User: How can a nanobody grip a site where oily and aromatic side chains lie among acidic and polar ones? The target is a Sel1 repeat family protein from Clostridia.

Target sequence: MRKPKKLRALIKRAKTGNLYAMYQLGICYQLGRRLPQDMNEATARIVRSAEGGYAPAIQWMEDYFFDDNADVQSIS

Starting nanobody: QLQLVESGGGLVQAGGSLRLSCTASGSTVDMGWFRQGPGKEREFVAYISVDGGRTYYADSVKGRFTISRDNAKNTLYLQMNSLKSEDTAVYYCAANDASDLNYSVWGKGTRVTVSS

Structure prediction before any mutation:
């Protein structure tokens, strides 16, 4: 699949270590925006962003098991 | 219905070590450990991907705790070293259910008490 120019730029910045870009690429995979939805790819990108200290990525990892239709044991 | 059972909790002195286990009754995907200390909200401890190749730790446990898994045994582990009184909590195992990824399942917890 040929990727749009803006998405290719995002991927390039993520590869160079930009933590915001890593996080945004992961969100694209999570939501299926400009890329097929893929939660394994989403977590791969967001974990690296969180390891780098990007606060939104850290929060995403901390909320990982509480979100979506997974609130069977409701903590919120 | 997927079930998770934690074990290995107990009383340990500060500076000591403890290993927690979590056995799943069926196939899981990503797994994690959480804990809830007295009077506190449940907080994230560690995450591990389905193949074990990707891990992530809360800053408060980084370098002291190690998450691992043995998929042949459907078991998740938490090796806790250099324990502190602040680590006193009920520790919970969590997993994505392989049969329905919209659901996460939680165990009932195992209590860890770190005495000074």
């Amino acid at each position: 699949m040929r990727k749009p120019k803006k998405l290719r730029a995002l991927i390039k910045r993520a590869k160079t270590g930009n933590l915001y870009a890593m996080y945004q690429l992961g969100i694209c995979y999570q939501l299926g925006r400009r890329l097929p939805q893929d939660m394994n790819e989403a977590t791969a990108r967001i974990v690296r962003s969180a390891e780098g200290g990007y606060a939104p990525a850290i929060q995403w990892m901390e909320d990982y098991f509480f979100d979506d239709n997974a609130d069977v044991q409701s903590i919120s | 219905q997927l079930q998770l059972v934690e074990s290995g909790g107990g009383l340990v002195q500060a500076g000591g070590s403890l290993r927690l286990s979590c056995t799943a009754s069926g196939s899981t995907v990503d797994m994690g450990w959480f804990r809830q200390g007295p009077g506190k909200e449940r907080e994230f401890v560690a995450y591990i991907s389905v193949d074990g190749g990707r891990t992530y730790y809360a800053d408060s446990v980084k370098g002291r705790f190690t998450i691992s898994r043995d998929n042949a045994k459907n078991t998740l582990y938490l090796q806790m070293n250099s324990l502190k009184s602040e680590d006193t909590a009920v520790y919970y195992c969590a997993a994505n259910d392989a049969s329905d990824l919209n659901y996460s399942v939680w165990g009932k917890g195992t209590r860890v008490t770190v005495s000074s």

Advisor: It has to cover the hydrophobic groups while leaving polar ones a partner or access to water. The target presents N40, T43, V47, M61 and Y64 on helices, and F65, F66 and D67 on a loop. Numbering is sequential along each chain, with no antibody scheme. All structures and effects here come from computation, not experiment.

User: M31E in the binder would impair predicted recognition of the target. True?

Advisor: True, it is predicted to suffer badly. M31 only grazes target F65, and the mutant has no reliable bound model. A charge may be costly so near that ring. The starting design stays.

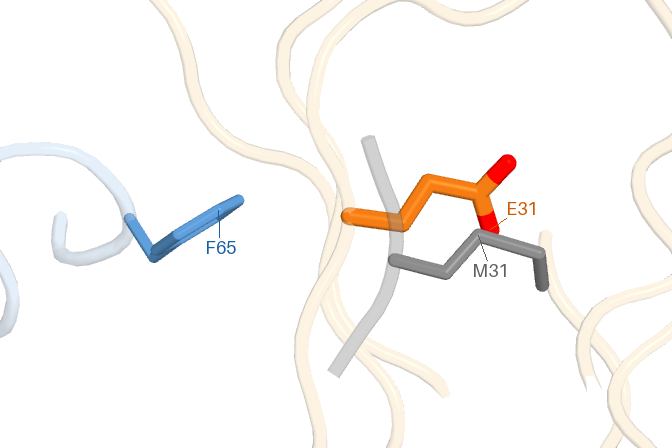
M31E near target F65, with the old side chain gray, the new one orange and target residues blue. Dashes in these pictures mark polar contacts in a single prediction; the text counts only contacts that most of the models share.

User: What outcome would you anticipate for V29F?

Advisor: An improvement in predicted binding. V29 has no consistent contact, whereas F29 brushes target Y64. The larger ring may add hydrophobic coverage, though so light a contact explains little. This becomes the best design so far.

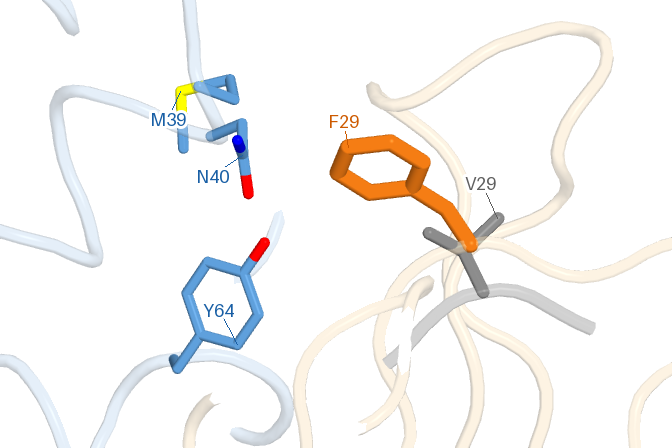
V29F with target M39, N40 and Y64.

User: Is G32K+R54L likely to harm binding?

Advisor: Yes, it is predicted to be very harmful, with no dependable placement on the target. G32 lies just against target F65, while R54 hydrogen-bonds to target N40 and T43 and rests on T43, A44 and V47. Lysine may crowd the ring, and leucine cannot make those bonds, so either could be responsible.

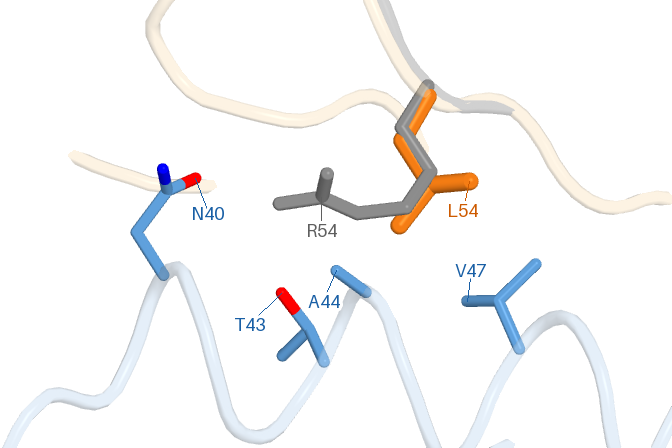
R54L overlaid on the earlier pose, with target N40, T43, A44 and V47.

User: Is G32Y tolerated without loss of predicted affinity?

Advisor: No, predicted affinity drops sharply, and no convincing complex forms. Glycine's lack of a side chain probably leaves room for target F65 that tyrosine would occupy.

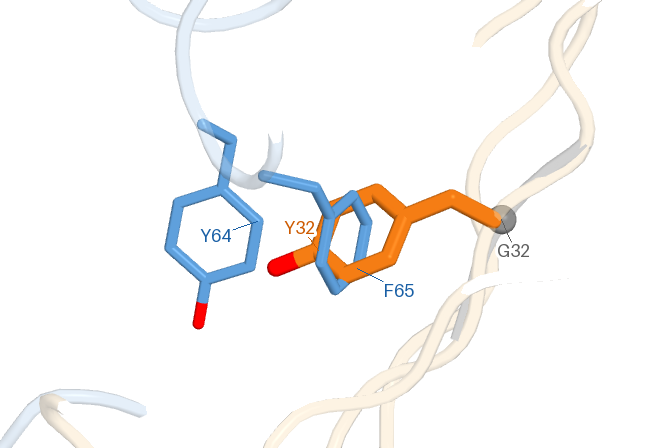
G32Y overlaid on the earlier pose, with target Y64 and F65.

User: D30G+R54T would impair modelled recognition. True?

Advisor: True, severely, and the model finds no clear binding arrangement. D30 normally touches and hydrogen-bonds to target Y64. Glycine removes that side chain, and threonine is probably too short to replace R54 at target N40 and T43. The two effects cannot be separated.

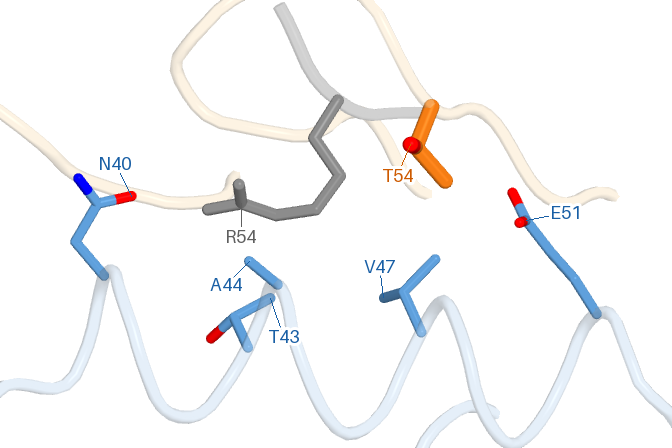
R54T with target N40, T43, A44, V47 and E51.

User: If you tried G32I, what would you expect?

Advisor: A steep decline in predicted binding. Glycine's light contact with target F65 gives way to an uncertain complex, suggesting that a branched aliphatic group fits no better than a ring.

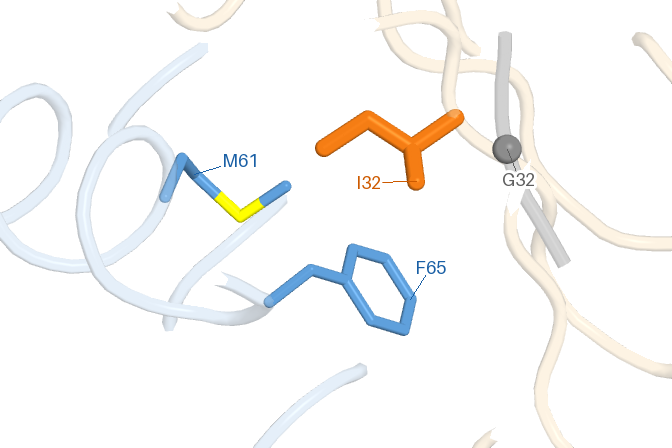
G32I with target M61 and F65.

User: Is Y103V+S104T likely to be harmful?

Advisor: Yes, the predicted harm is large, and the mutant cannot be placed reliably. Y103 lies against target Q73 and hydrogen-bonds to it, while S104 sits against target F65. Valine cannot keep that bond, and threonine's extra methyl may crowd the loop.

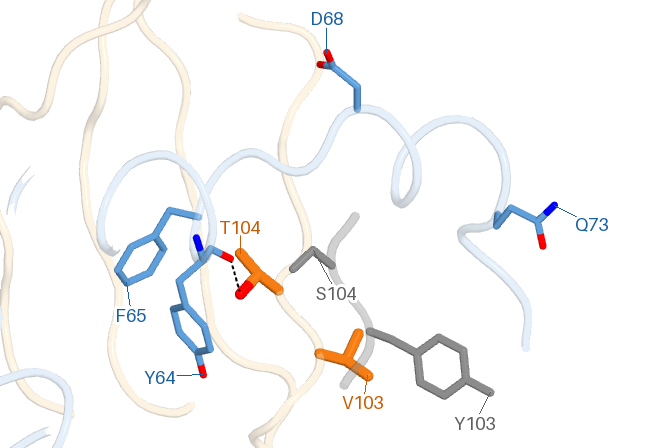
Y103V+S104T with target Y64, F65, D68 and Q73.

User: Does Y56L+Y103W preserve predicted affinity?

Advisor: No, computed affinity falls. L56 keeps tyrosine's contacts with target A50, E51 and M61, but both it and binder R54 lose target V47. W103 trades the bond to target Q73 for a faint touch on D68. Binder W106 gains a hydrogen bond to the target F65 backbone, apparently too little to compensate.

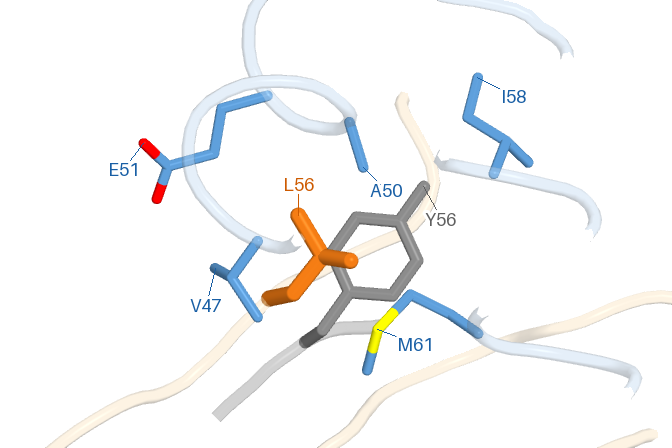
Y56L with target V47, A50, E51, I58 and M61.

User: Y103K+S104T would weaken predicted recognition. True?

Advisor: True, it is predicted to be far weaker. No trustworthy complex shows what replaces the contacts with target Q73 and F65. S104T is common to this mutant and Y103V+S104T, which casts suspicion on it without isolating it.

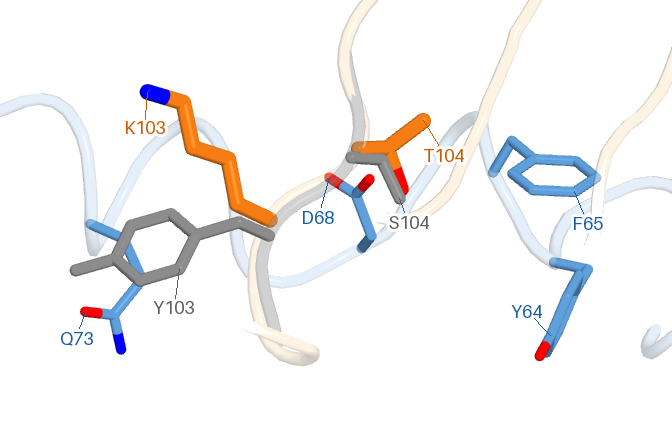
Y103K+S104T overlaid on the earlier pose, with target Y64, F65, D68 and Q73.

User: What would you anticipate from N102S+Y103Q?

Advisor: Better predicted binding. S102 loses asparagine's slight contact with target A70, and Q103 gives up the bond to target Q73, only skimming D68. These contacts do not explain the gain, but they suggest that bond is dispensable. Both substitutions join V29F in the best design so far.

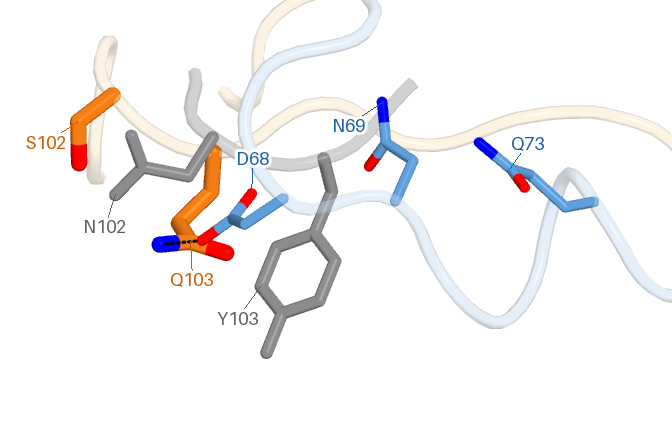
N102S+Y103Q with target D68, N69 and Q73.

User: Is Y47M+R54L likely to hurt binding?

Advisor: Yes, a large loss is predicted. Binder Y47 hydrogen-bonds to target T43 and spans V47, M61, Y64 and F65, of which methionine retains only M61. L54 still covers target T43, A44 and V47 but lacks arginine's hydrogen bonds, and binder N96 no longer rests against target Y64. Lost packing and lost bonds may both contribute.

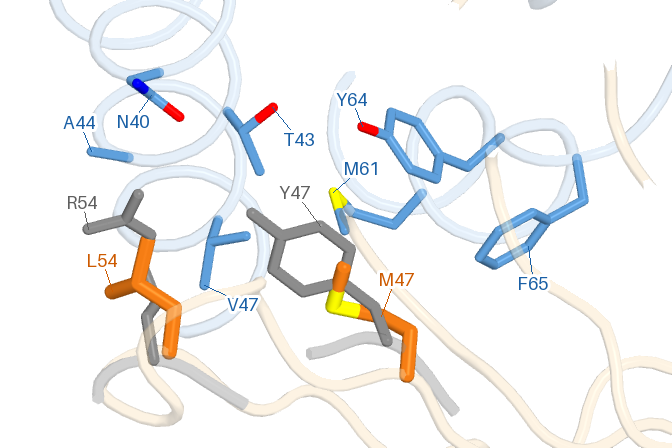
Y47M+R54L with target N40, T43, A44, V47, M61, Y64 and F65.

User: Is G32F tolerated?

Advisor: No, much of the predicted affinity is lost, along with any well-defined complex. Phenylalanine fares like tyrosine, so the trouble beside target F65 seems to be bulk rather than the hydroxyl.

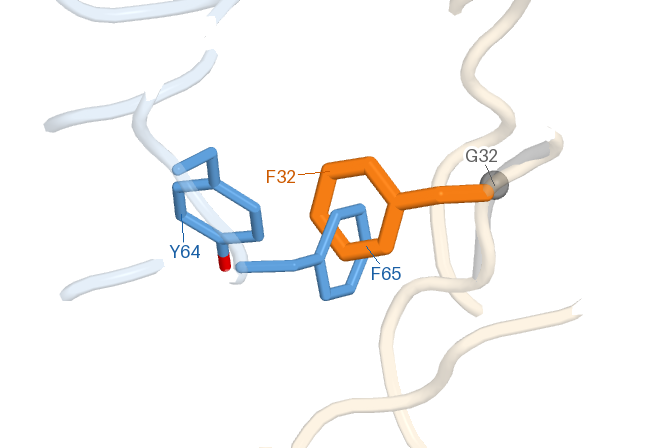
G32F overlaid on the earlier pose, with target Y64 and F65.

User: R54T+S104T would impair computed recognition. True?

Advisor: True, the predicted impairment is severe and the placement uncertain. In the best design so far, R54 bonds to target N40 and T43, and S104 to the target F65 backbone. The pair may disturb the helix and loop contacts at once.

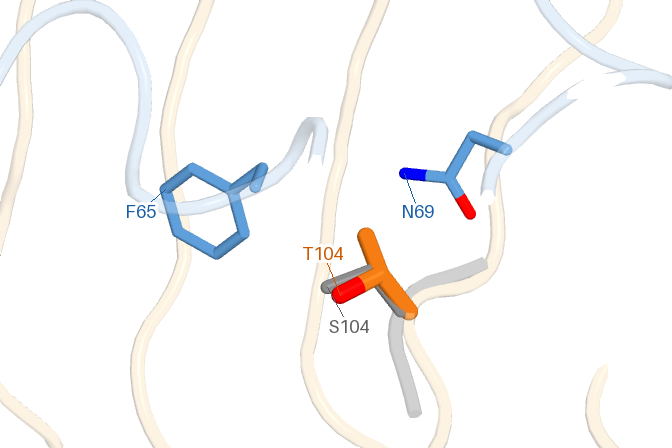
S104T overlaid on the earlier pose, with target F65 and N69.

User: What would you expect of S104L alone?

Advisor: A large decline in predicted binding, with no credible bound arrangement. Serine nestles against target F65 and hydrogen-bonds to its backbone. Leucine is bulkier and has no hydroxyl, so this position appears to need a small polar residue.

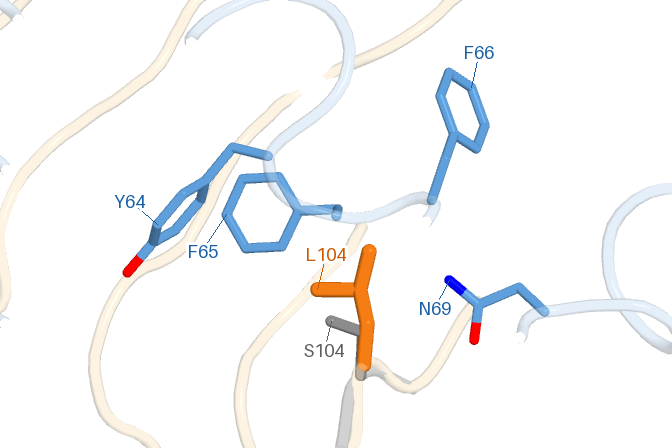
S104L overlaid on the earlier pose, with target Y64, F65, F66 and N69.

User: Is N96K likely to be harmful?

Advisor: No, it is predicted to be highly beneficial. Both residues lie against target Y64 and F65, but the hydrogen bond shifts from the Y64 side chain to its backbone. Binder W106 also gains a bond to the target F65 backbone. Lysine's length plausibly lets it reach a carbonyl at the helix end while its carbons cover the rings. N96K is carried forward.

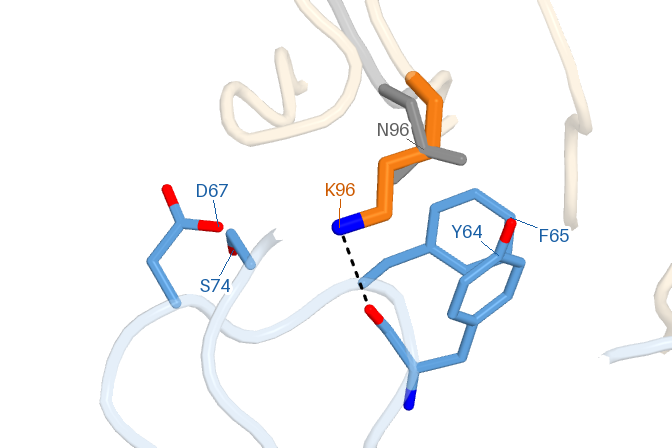
N96K with target Y64, F65, D67 and S74.

User: Is D30G+S104L tolerated without losing predicted affinity?

Advisor: No, modelled affinity falls steeply, and the complex is unresolved. D30 bonds to target Y64 and contacts F65, while S104 now bonds to target D67 as well as the F65 backbone. S104L is already damaging alone, so the share of D30G is unknown.

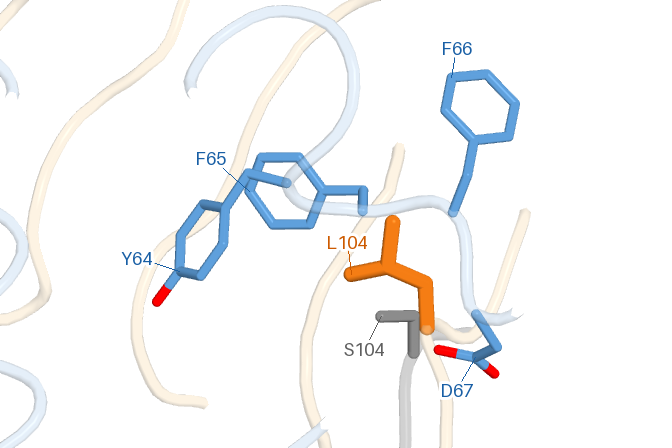
S104L overlaid on the earlier pose, with target Y64, F65, F66 and D67.

User: Y47V+Y56F would impair predicted recognition. True?

Advisor: True, the predicted loss is large. The binder's new valine keeps target M61 and F65 but loses target T43, V47 and Y64. F56 exchanges target V47 for I58. Binder R54, though unchanged, loses its bonds to target N40 and T43, hinting that one or both tyrosines help position it.

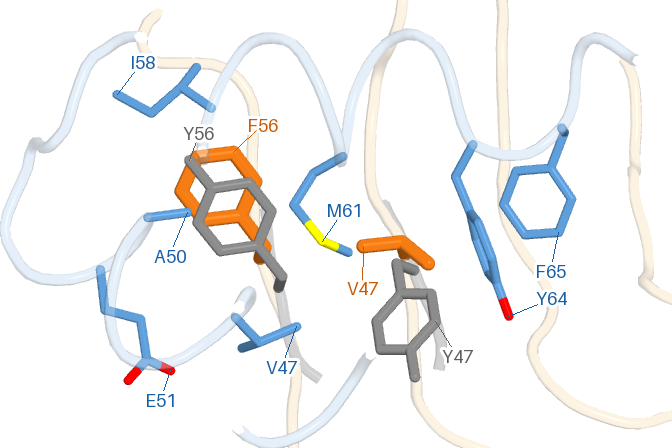
Y47V+Y56F with target V47, A50, E51, I58, M61, Y64 and F65.

User: What outcome would you anticipate for R54N+A94Q?

Advisor: A sharp decline in predicted binding, with no reliable complex. Asparagine may fall short of arginine's partners, target N40 and T43, and glutamine may overfill the spot where A94 meets target F65.

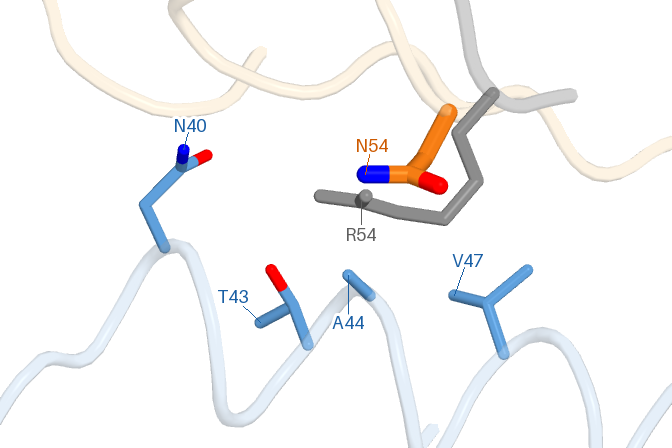
R54N with target N40, T43, A44 and V47.

User: Which design comes out best overall?

Advisor: The one carrying V29F+N96K+N102S+Y103Q. It is predicted to bind far better than the start, with a confidently modelled interface.

Final sequence: QLQLVESGGGLVQAGGSLRLSCTASGSTFDMGWFRQGPGKEREFVAYISVDGGRTYYADSVKGRFTISRDNAKNTLYLQMNSLKSEDTAVYYCAAKDASDLSQSVWGKGTRVTVSS

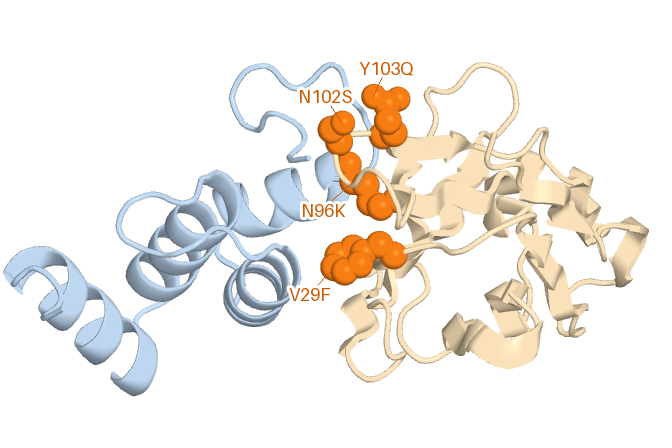
The final complex, with the target pale blue, the binder pale orange and side chains that differ from the start as orange spheres.

User: What does this target want from a binder?

Advisor: The predictions favor a close enclosure of target F65, with binder aromatics F34, Y47 and W106 alongside small G32, A94 and S104. Hydrogen bonds surround it, from D30 to target Y64 and from K96, S104 and W106 to the target backbone. Single substitutions support glycine at 32, serine at 104 and lysine at 96.

Along the helices, they favor the broad rings of binder Y47 and Y56 and a long hydrogen-bond donor, R54, although these positions change only in paired substitutions. They also favor F29, which in the final model lies against target M39 and N40. At the edge, the polar pair S102 and Q103 does well with little contact.

The changes to avoid, by these predictions, are bulk at binder positions 32 and 104, glutamate at 31, and combinations that shorten R54 or remove the tyrosines at 47 and 56.